# Reading a minibinder's interface with a bacterial acyltransferase

The starting design is a 77-residue minibinder that sits against the N-terminal strands of its target, a bacterial acyltransferase.

Target sequence: MKLMIDKKGAEIIIGDNTRIHGTCIHAQESIHIGNNCLIAANCQIVDSSGHELSFNNVKNRIKTIGKTRPIVIHDNVWIGANTFVLPGVTIGEGSVIGAGSIVVSDIPPYSIARGNPAVVIKTYPAND

Starting design: MKKVRLTISVYKDDKDEWATVIKEQTIPDGTTELGGETVIVFPDGREERPVVELDADGNAVKLANSPRLQIEYTQLN

The two are predicted to dock like this:
Amino acid sequence: MKLMIDKKGAEIIIGDNTRIHGTCIHAQESIHIGNNCLIAANCQIVDSSGHELSFNNVKNRIKTIGKTRPIVIHDNVWIGANTFVLPGVTIGEGSVIGAGSIVVSDIPPYSIARGNPAVVIKTYPAND
Amino acid sequence: MKKVRLTISVYKDDKDEWATVIKEQTIPDGTTELGGETVIVFPDGREERPVVELDADGNAVKLANSPRLQIEYTQLN
């Protein structure tokens, strides 16, 4: 697991019994991973775009810092290998993300999602 | 088994706290080392590992502190 911290005040929180294998976490604001998560190999969890698009002056793009949006991965989430989790995403408790996915929007709890962009395949009843 | 917390303060220079990494984990009794699986990558490409060496009772006997990286090890219930 590699943690890349490029901005003052960035925070990475990783809960108990969470297993992360060969994944890069790049935080500029906040990435919170809950308890009992399984994050398979070669994932990228990134809370910023790095740069602004800067179409009004593309030569300045490299000097800009993109907006950050916090990521929350709730408890008991399973993320398959080679998955990207993009800025601002919340993955609900108990959900499974298929390998090779690009998660661009929130995933509800107890759901299976996959693809690029990731889409919810099925949602199950919450466990009590 | 024993629940512990690693709090890692990351500094860009000697007077500014740059970021905080908090990792909680439950470890088997007799664990001798924590944190070696984590790599902190600084903007200049330097890498540091927040290694904590433990004694048989689970107390920290060595922290891999550096000018850029300060480690706190806390035993939880």
């Amino acid at each position: 697991m590699k943690l890349m911290i490029d901005k003052k005040g960035a925070e990475i929180i990783i809960g108990d019994n969470t297993r992360i294998h060969g994944t890069c976490i790049h935080a500029q604001e906040s990435i919170h991973i809950g308890n009992n998560c399984l994050i398979a190999a070669n994932c990228q969890i990134v809370d910023s775009s790095g740069h602004e698009l800067s179409f009004n002056n593309v030569k300045n793009r490299i000097k800009t810092i993109g907006k950050t949006r916090p990521i929350v991965i709730h408890d008991n989430v399973w993320i398959g290998a080679n998955t990207f989790v993009l800025p601002g995403v919340t993955i609900g408790e108990g959900s499974v993300i298929g390998a090779g996915s690009i998660v661009v929007s929130d995933i509800p709890p107890y759901s299976i999602a996959r693809g690029n962009p990731a889409v919810v395949i099925k949602t199950y009843p919450a466990n009590d | 088994m024993k629940k512990v917390r690693l709090t890692i303060s990351v500094y860009k220079d000697d007077k500014d706290e740059w970021a905080t990494v908090i990792k909680e984990q439950t470890i088997p009794d007799g664990t001798t080392e924590l944190g070696g699986e984590t790599v902190i990558v600084f903007p200049d490409g330097r890498e540091e590992r927040p290694v904590v060496e433990l004694d048989a009772d689970g107390n920290a006997v060595k922290l891999a502190n550096s000018p850029r990286l300060q480690i706190e090890y806390t035993q939880l219930n």

Every structure and outcome here reflects a computer model's judgment of the interface, with nothing measured in a laboratory.

Two binder strands pair with the target through backbone hydrogen bonds. Strand 2 uses T20, I22 and E24 to follow target A10, I12 and I14, while strand 3 uses V39 and V41 to follow target M1 and L3. In a binder loop, W18 rests against target D6, K7 and K8. Salt bridges join binder D16 to target K8 and binder E47 to target K2.

Each variant is built from and compared with the working design, the best one so far.

## Q25T and T26N

What follows from exchanging two polar residues on binder strand 2?

Result: The variant is less likely to bind, by the model. Binder T26 originally hydrogen-bonds to target D16, which binder Q25 only grazes. The variant cannot be placed reliably, so its contacts offer no explanation.

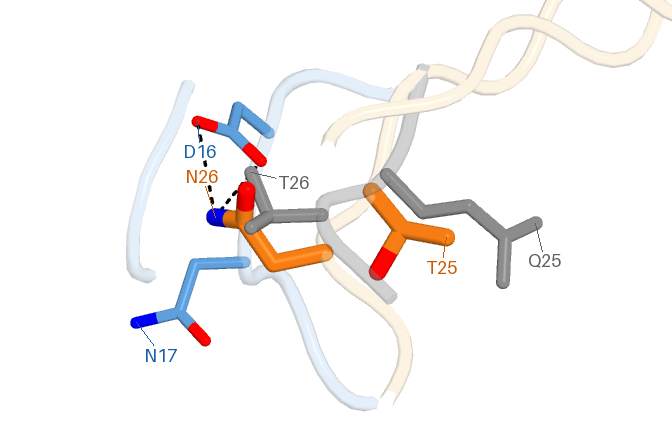
Binder T26N and Q25T near target D16 and N17, with old side chains gray, new ones orange and target residues blue. Each close-up shows one of several predicted models, with close polar atoms joined by dashes; the discussion ignores those that don't recur across predictions.

## D16E and E47W

How does a longer acid in a binder loop fare alongside tryptophan on strand 4?

Result: Predicted binding is about the same. Binder E16 keeps the salt bridge to target K8 and also packs against it, while W47 gives up the bridge to target K2. A gain may offset a loss, or both may matter little.

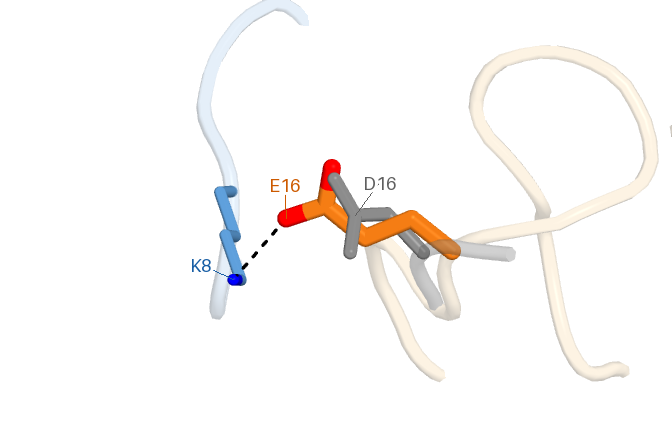
Binder D16E beside target K8.

## A19Q and E24Q

What if two positions on binder strand 2 become glutamine?

Result: Binding is predicted to be weaker. In the working design, A19 nestles against target I5 and A10, and E24 pairs with the backbone of target I14. Glutamine may crowd the alanine's space, but the variant has no dependable pose and neither edit is isolated.

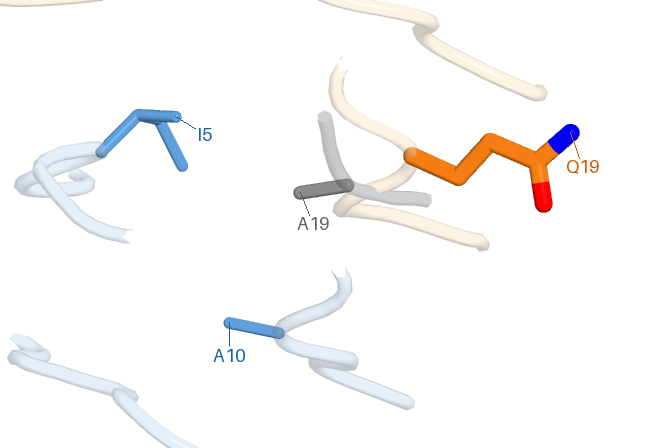
Binder A19Q with target I5 and A10.

## K3N and A19L

How about asparagine on binder strand 1 and leucine on strand 2?

Result: The model rates this pair less likely to bind. Beforehand, binder K3 touches target D16 and binder A19 touches target I5 and A10; afterward, the placement is uncertain. Extra bulk at 19 is again a suspect, though losing the lysine could also matter.

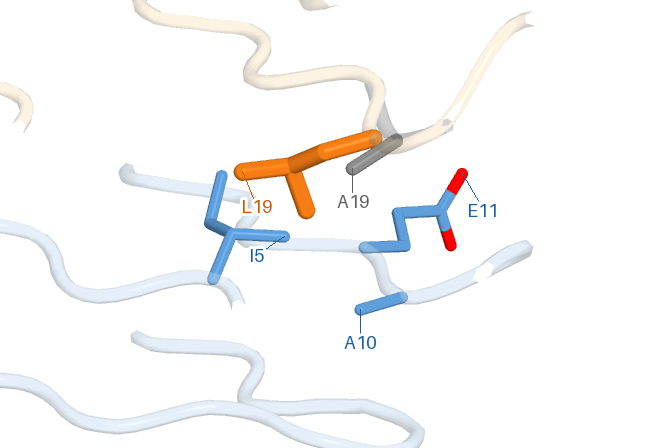
Binder A19L, laid onto the earlier design's pose, with target I5, A10 and E11.

## K23G and I40L

What happens with glycine on binder strand 2 and leucine on strand 3?

Result: This variant is predicted to bind more weakly. Binder K23 lies against target M1 and I14, and binder I40 against target L3, but their replacements cannot be located with confidence. Glycine may loosen the strand, or leucine's different branching may fit less well.

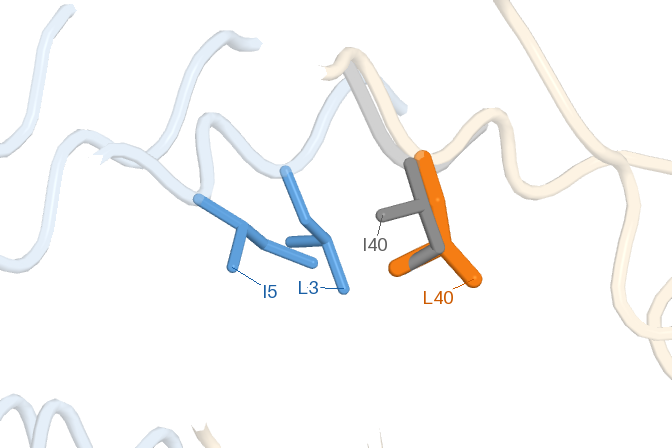
Binder I40L near target L3 and I5.

## W18Y and I22L

Do conservative swaps in the binder's loop and strand 2 make a difference?

Result: The modelled likelihood of binding hardly moves. Binder W18 covers target D6 through K8, and binder I22 pairs with target I12 and I14. The model finds no clear arrangement for the variant, so it is uncertain whether these contacts survive.

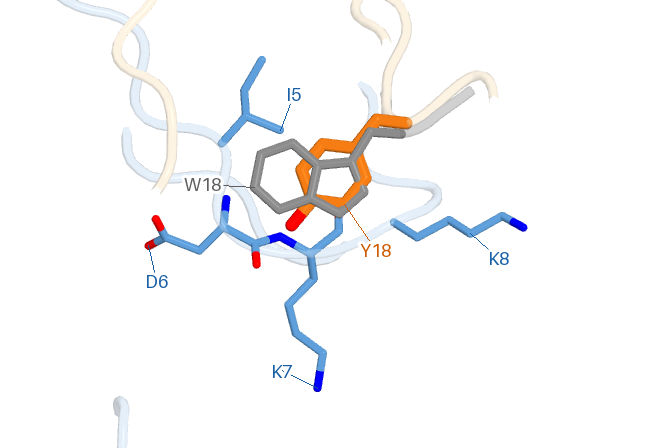
Binder W18Y beside target I5, D6, K7 and K8.

## I22V and I40W

What comes of shrinking one binder isoleucine and enlarging another?

Result: Weaker binding is predicted. The edits affect strand 2 where it pairs with target I12 and I14, and strand 3 where it leans on target L3. Tryptophan could be too large, but without a trustworthy pose that remains a guess.

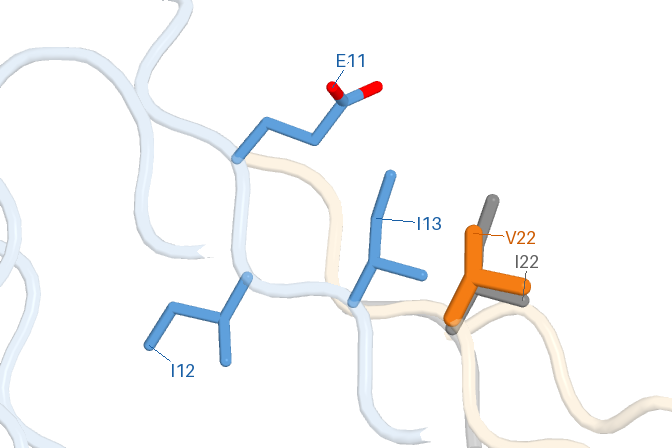
Binder I22V with target E11, I12 and I13.

## I22L

What does leucine at binder position 22 do alone?

Result: The design is about as likely to bind as before, by the model. L22 retains the backbone hydrogen bonds to target I12 and I14, suggesting that a similarly sized hydrophobic residue serves equally well.

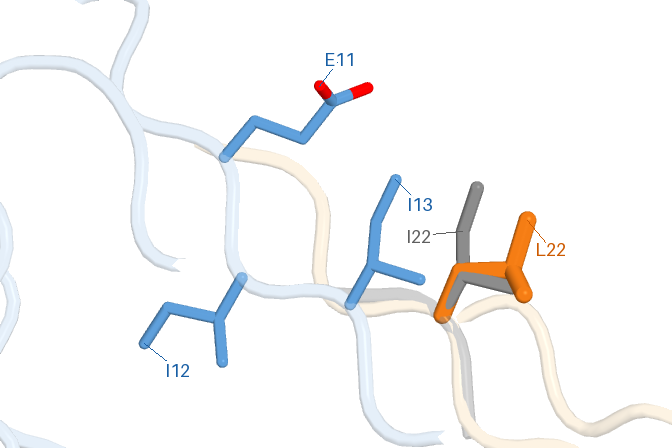
Binder I22L alongside target E11, I12 and I13.

## E24S

How does binder strand 2 respond when glutamate becomes a small, neutral serine?

Result: Predicted affinity stays roughly level. S24 keeps the backbone bond to target I14 and adds a contact with target D16, to no evident benefit. The starting sequence remains the working design.

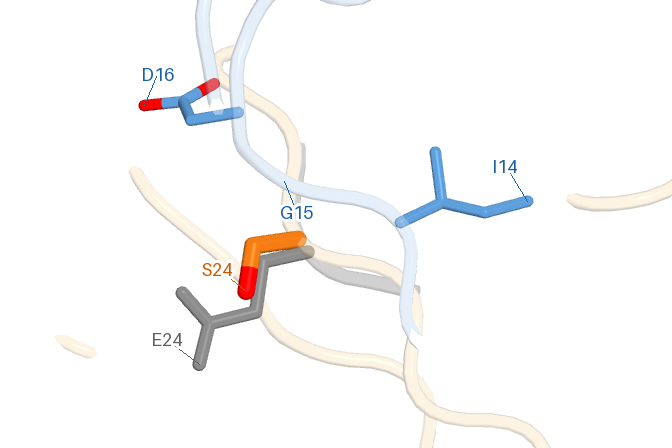
Binder E24S near target I14, G15 and D16.

## W18P

What if proline replaces the tryptophan just before binder strand 2?

Result: The variant is predicted to bind far more tightly. P18 gives up the packing against target D6, K7 and K8 but keeps the backbone bond to target G9, and binder V21 now reaches target I5.

Proline restricts backbone motion, so it may hold the entrance to the strand in a shape suited to pairing, which neither tryptophan nor tyrosine would enforce. W18P joins the working design.

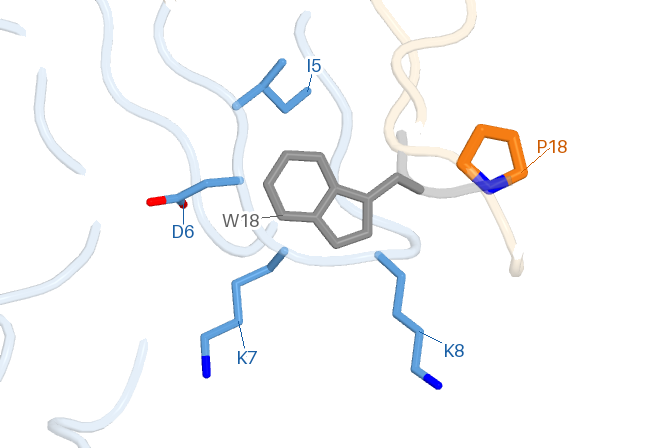
Binder W18P with target I5, D6, K7 and K8.

## T26D

How does aspartate fare at the far end of binder strand 2?

Result: By the model, binding becomes much less likely. Binder T26 hydrogen-bonds to target D16, whereas the variant has no settled position. A plausible cause is repulsion, since the edit puts one negative charge beside another.

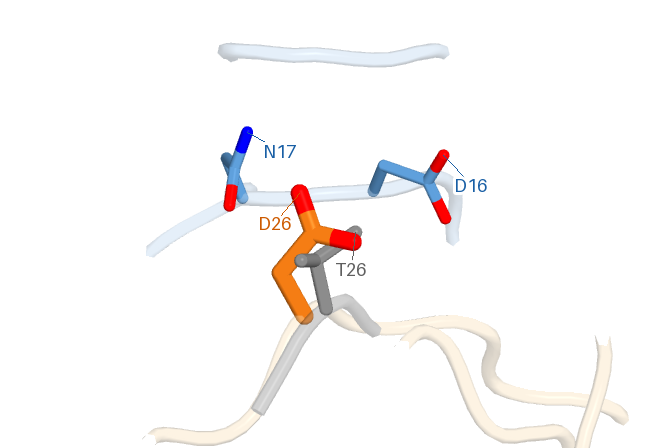
Binder T26D near target D16 and N17.

## A19W

What happens when alanine on binder strand 2 becomes the largest side chain?

Result: Much weaker binding is predicted. W19 touches target K7, K8 and G9 as well as the original I5 and A10. However, binder V21 loses target I5, and binder I22 loses target I13. The ring seems to gain its contacts by disturbing the fit farther along the strand.

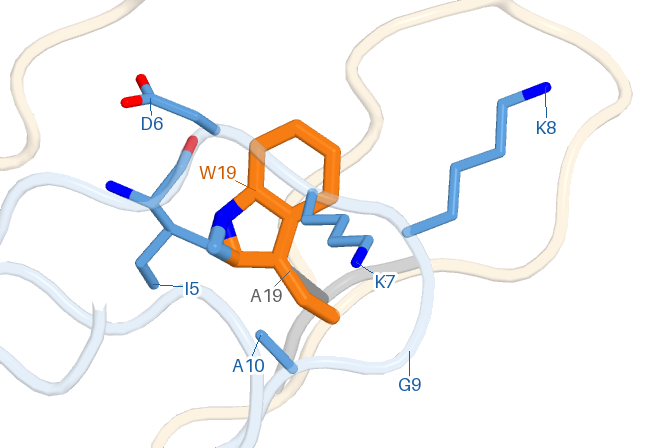
Binder A19W with target residues I5 through A10.

## I22N and E47L

What if binder strand 2 gains a polar residue while strand 4 gains a hydrophobic one?

Result: The model finds this variant far less likely to bind. N22 keeps its backbone bonds but no longer packs against target I13. L47 loses the salt bridge to target K2, and binder V39 and V41 also lose touch with that lysine. Either edit could contribute, although the earlier variant containing E47W loses the same bridge with little net effect.

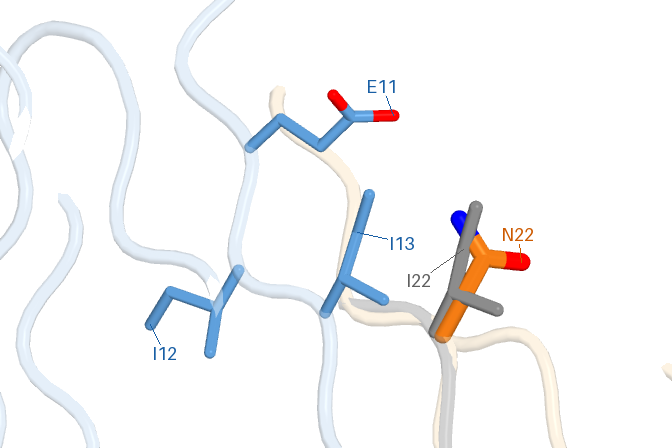
Binder I22N beside target E11, I12 and I13.

## T26H and V39M

How do histidine on binder strand 2 and methionine on strand 3 compare with the smaller originals?

Result: They are predicted to bind more weakly as a pair. H26 keeps the hydrogen bonds to target D16 and adds packing, while M39 preserves the contacts with target M1, K2 and L3. Binder I22 slips off target I13, but the contacts do not clearly explain the decline.

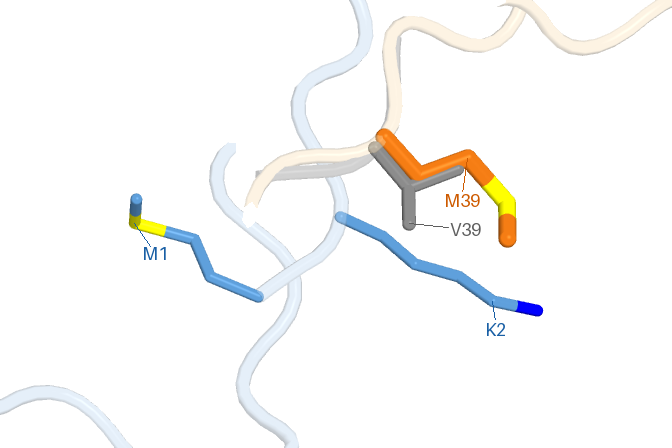
Binder V39M with target M1 and K2.

## D16Y and E24F

What follows when two binder acids, in the loop and on strand 2, turn aromatic?

Result: There is little change in predicted binding. Binder Y16 loses the salt bridge and packing with target K8, while F24 keeps its backbone bond and settles against target G15 and D16. Binder I22 again loses target I13, so that contact appears dispensable here. Neither edit is kept.

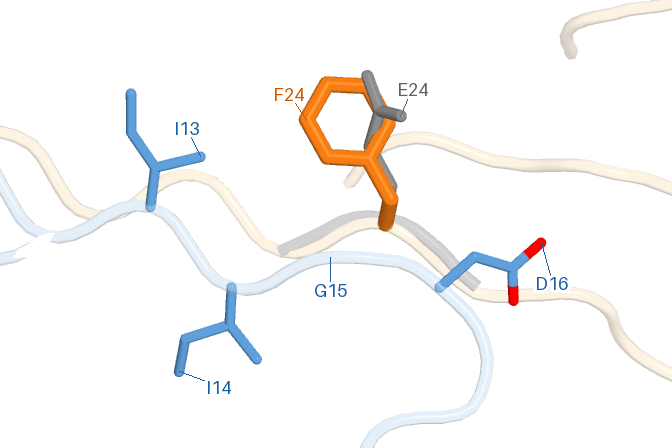
Binder E24F near target I13, I14, G15 and D16.

## V41R

What does arginine do in place of valine on binder strand 3?

Result: The design is expected to bind far more weakly. R41 still pairs with the backbone of target L3, but it loses valine's packing against target M4 and brings a positive charge close to target K2. Binder V21 also loses target I5. Repulsion and poorer hydrophobic fit probably both contribute.

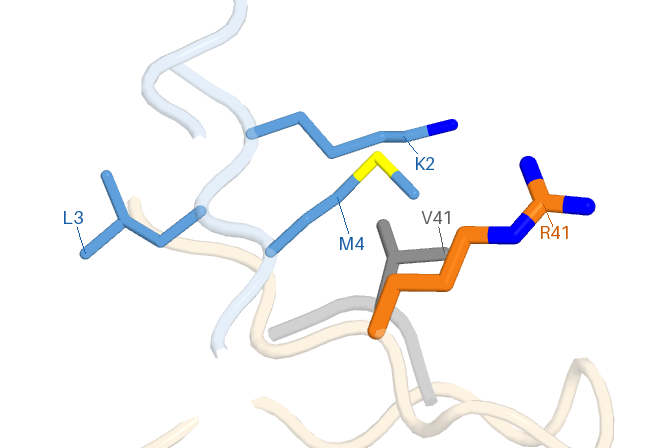
Binder V41R beside target K2, L3 and M4.

## E24V and V41R

And if that arginine comes with valine on binder strand 2?

Result: Binding is again much less likely than for the working design, by the model. V24 adds a backbone bond and packing with target D16, which also gains a salt bridge from binder K3. R41 touches target M4 this time, yet stays near target K2, and packing against target I5 and I13 is lost. Since V41R alone causes a large drop, it is the likely cause here.

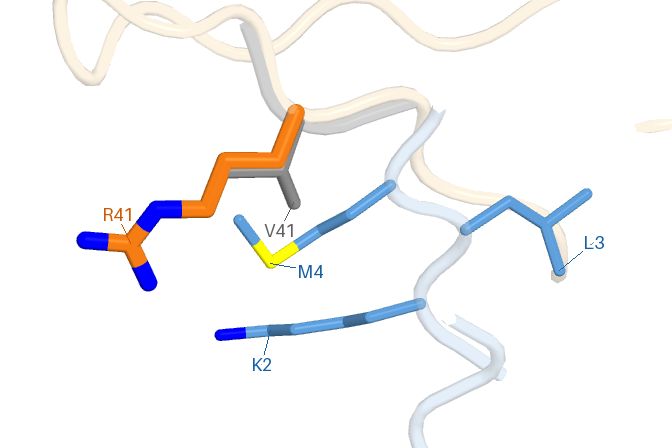
Binder V41R in the double variant, with target K2, L3 and M4.

## K12P and K15D

What comes of replacing two binder loop lysines with proline and aspartate?

Result: The model predicts tighter binding. P12 gives up lysine's hydrogen bond to the backbone of target D6 but rests against both D6 and K7. D15 forms a salt bridge with target K8, where K15 has no lasting contact.

Elsewhere, binder V41 gains a backbone bond to target I5 and binder P43 meets target D6, while binder A19 and V21 lose their packing against I5. A stiffer, less positive loop may suit the target's lysines, though the two effects cannot be separated. Both edits enter the working design.

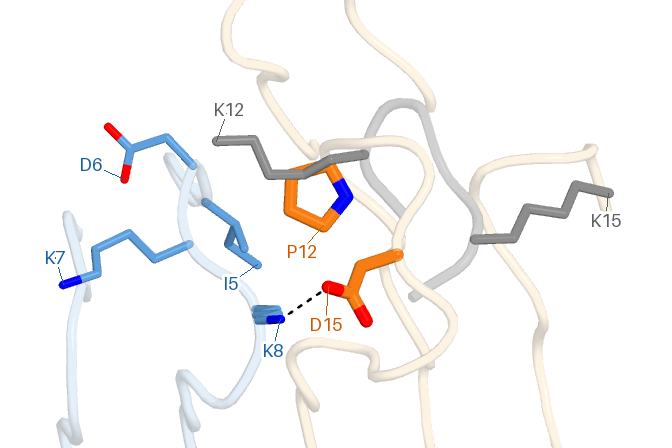
Binder K12P and K15D with target I5, D6, K7 and K8.

## D15Q and K23I

What if the binder's new aspartate becomes glutamine, and lysine on strand 2 becomes isoleucine?

Result: This variant is more likely to bind, by the model. Q15 still touches target K8 without the salt bridge, and I23 keeps target I14 while losing target M1. These contacts alone do not explain the gain. Isoleucine favors strands and may suit the hydrophobic surroundings, but neither edit is tested alone. Both are carried forward.

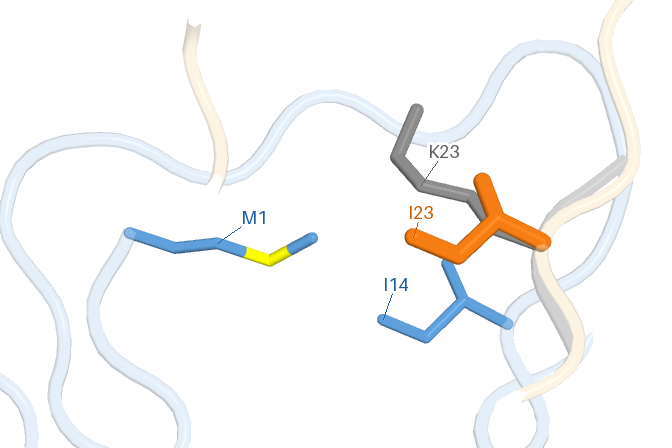
Binder K23I near target M1 and I14.

## What this target wants from a binder

The best design overall carries K12P, K15Q, W18P and K23I. It is predicted to bind far more tightly than the start, and the model is confident of its interface.

Final design: MKKVRLTISVYPDDQDEPATVIIEQTIPDGTTELGGETVIVFPDGREERPVVELDADGNAVKLANSPRLQIEYTQLN

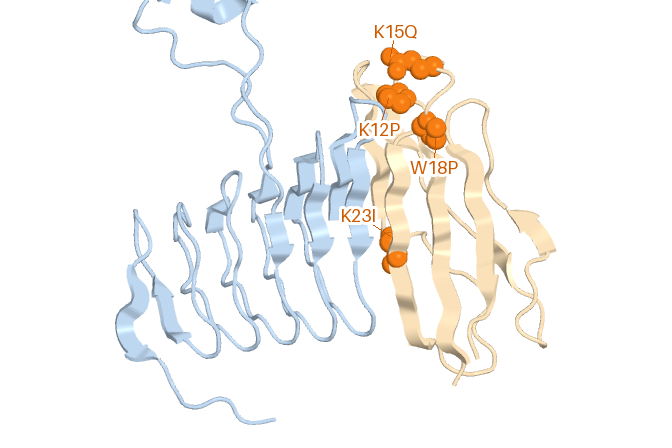
The whole final complex, with the target pale blue, the binder pale orange and side chains that differ from the start as orange spheres.

The predictions favor backbone pairing along two strands: binder positions 20, 22 and 24 with target A10, I12 and I14, and binder positions 39 and 41 with target M1, L3 and I5. Hydrophobic binder residues V21, I23 and I40 accompany this pairing, together covering target L3, I5, I12 and I14.

In the binder loop, proline at 18 has the clearest support. Proline at 12 and glutamine at 15, like isoleucine at 23, are supported only in combination with other edits. Along the binder strands, the model favors small alanine at 19, isoleucine or leucine at 22, neutral, hydrogen-bonding threonine at 26 and compact valine at 41. Position 24 appears to accept varied side chains. Binder acids E17 and E47 meet target K8 and K2 in the final design, although individual salt bridges seem replaceable.

The predictions argue most strongly against a bulky ring at binder position 19, a negative charge at 26 beside target D16, and a positive charge at 41 beside target K2. They favor side chains that let the paired strands fit together, even when a larger residue would touch more of the target.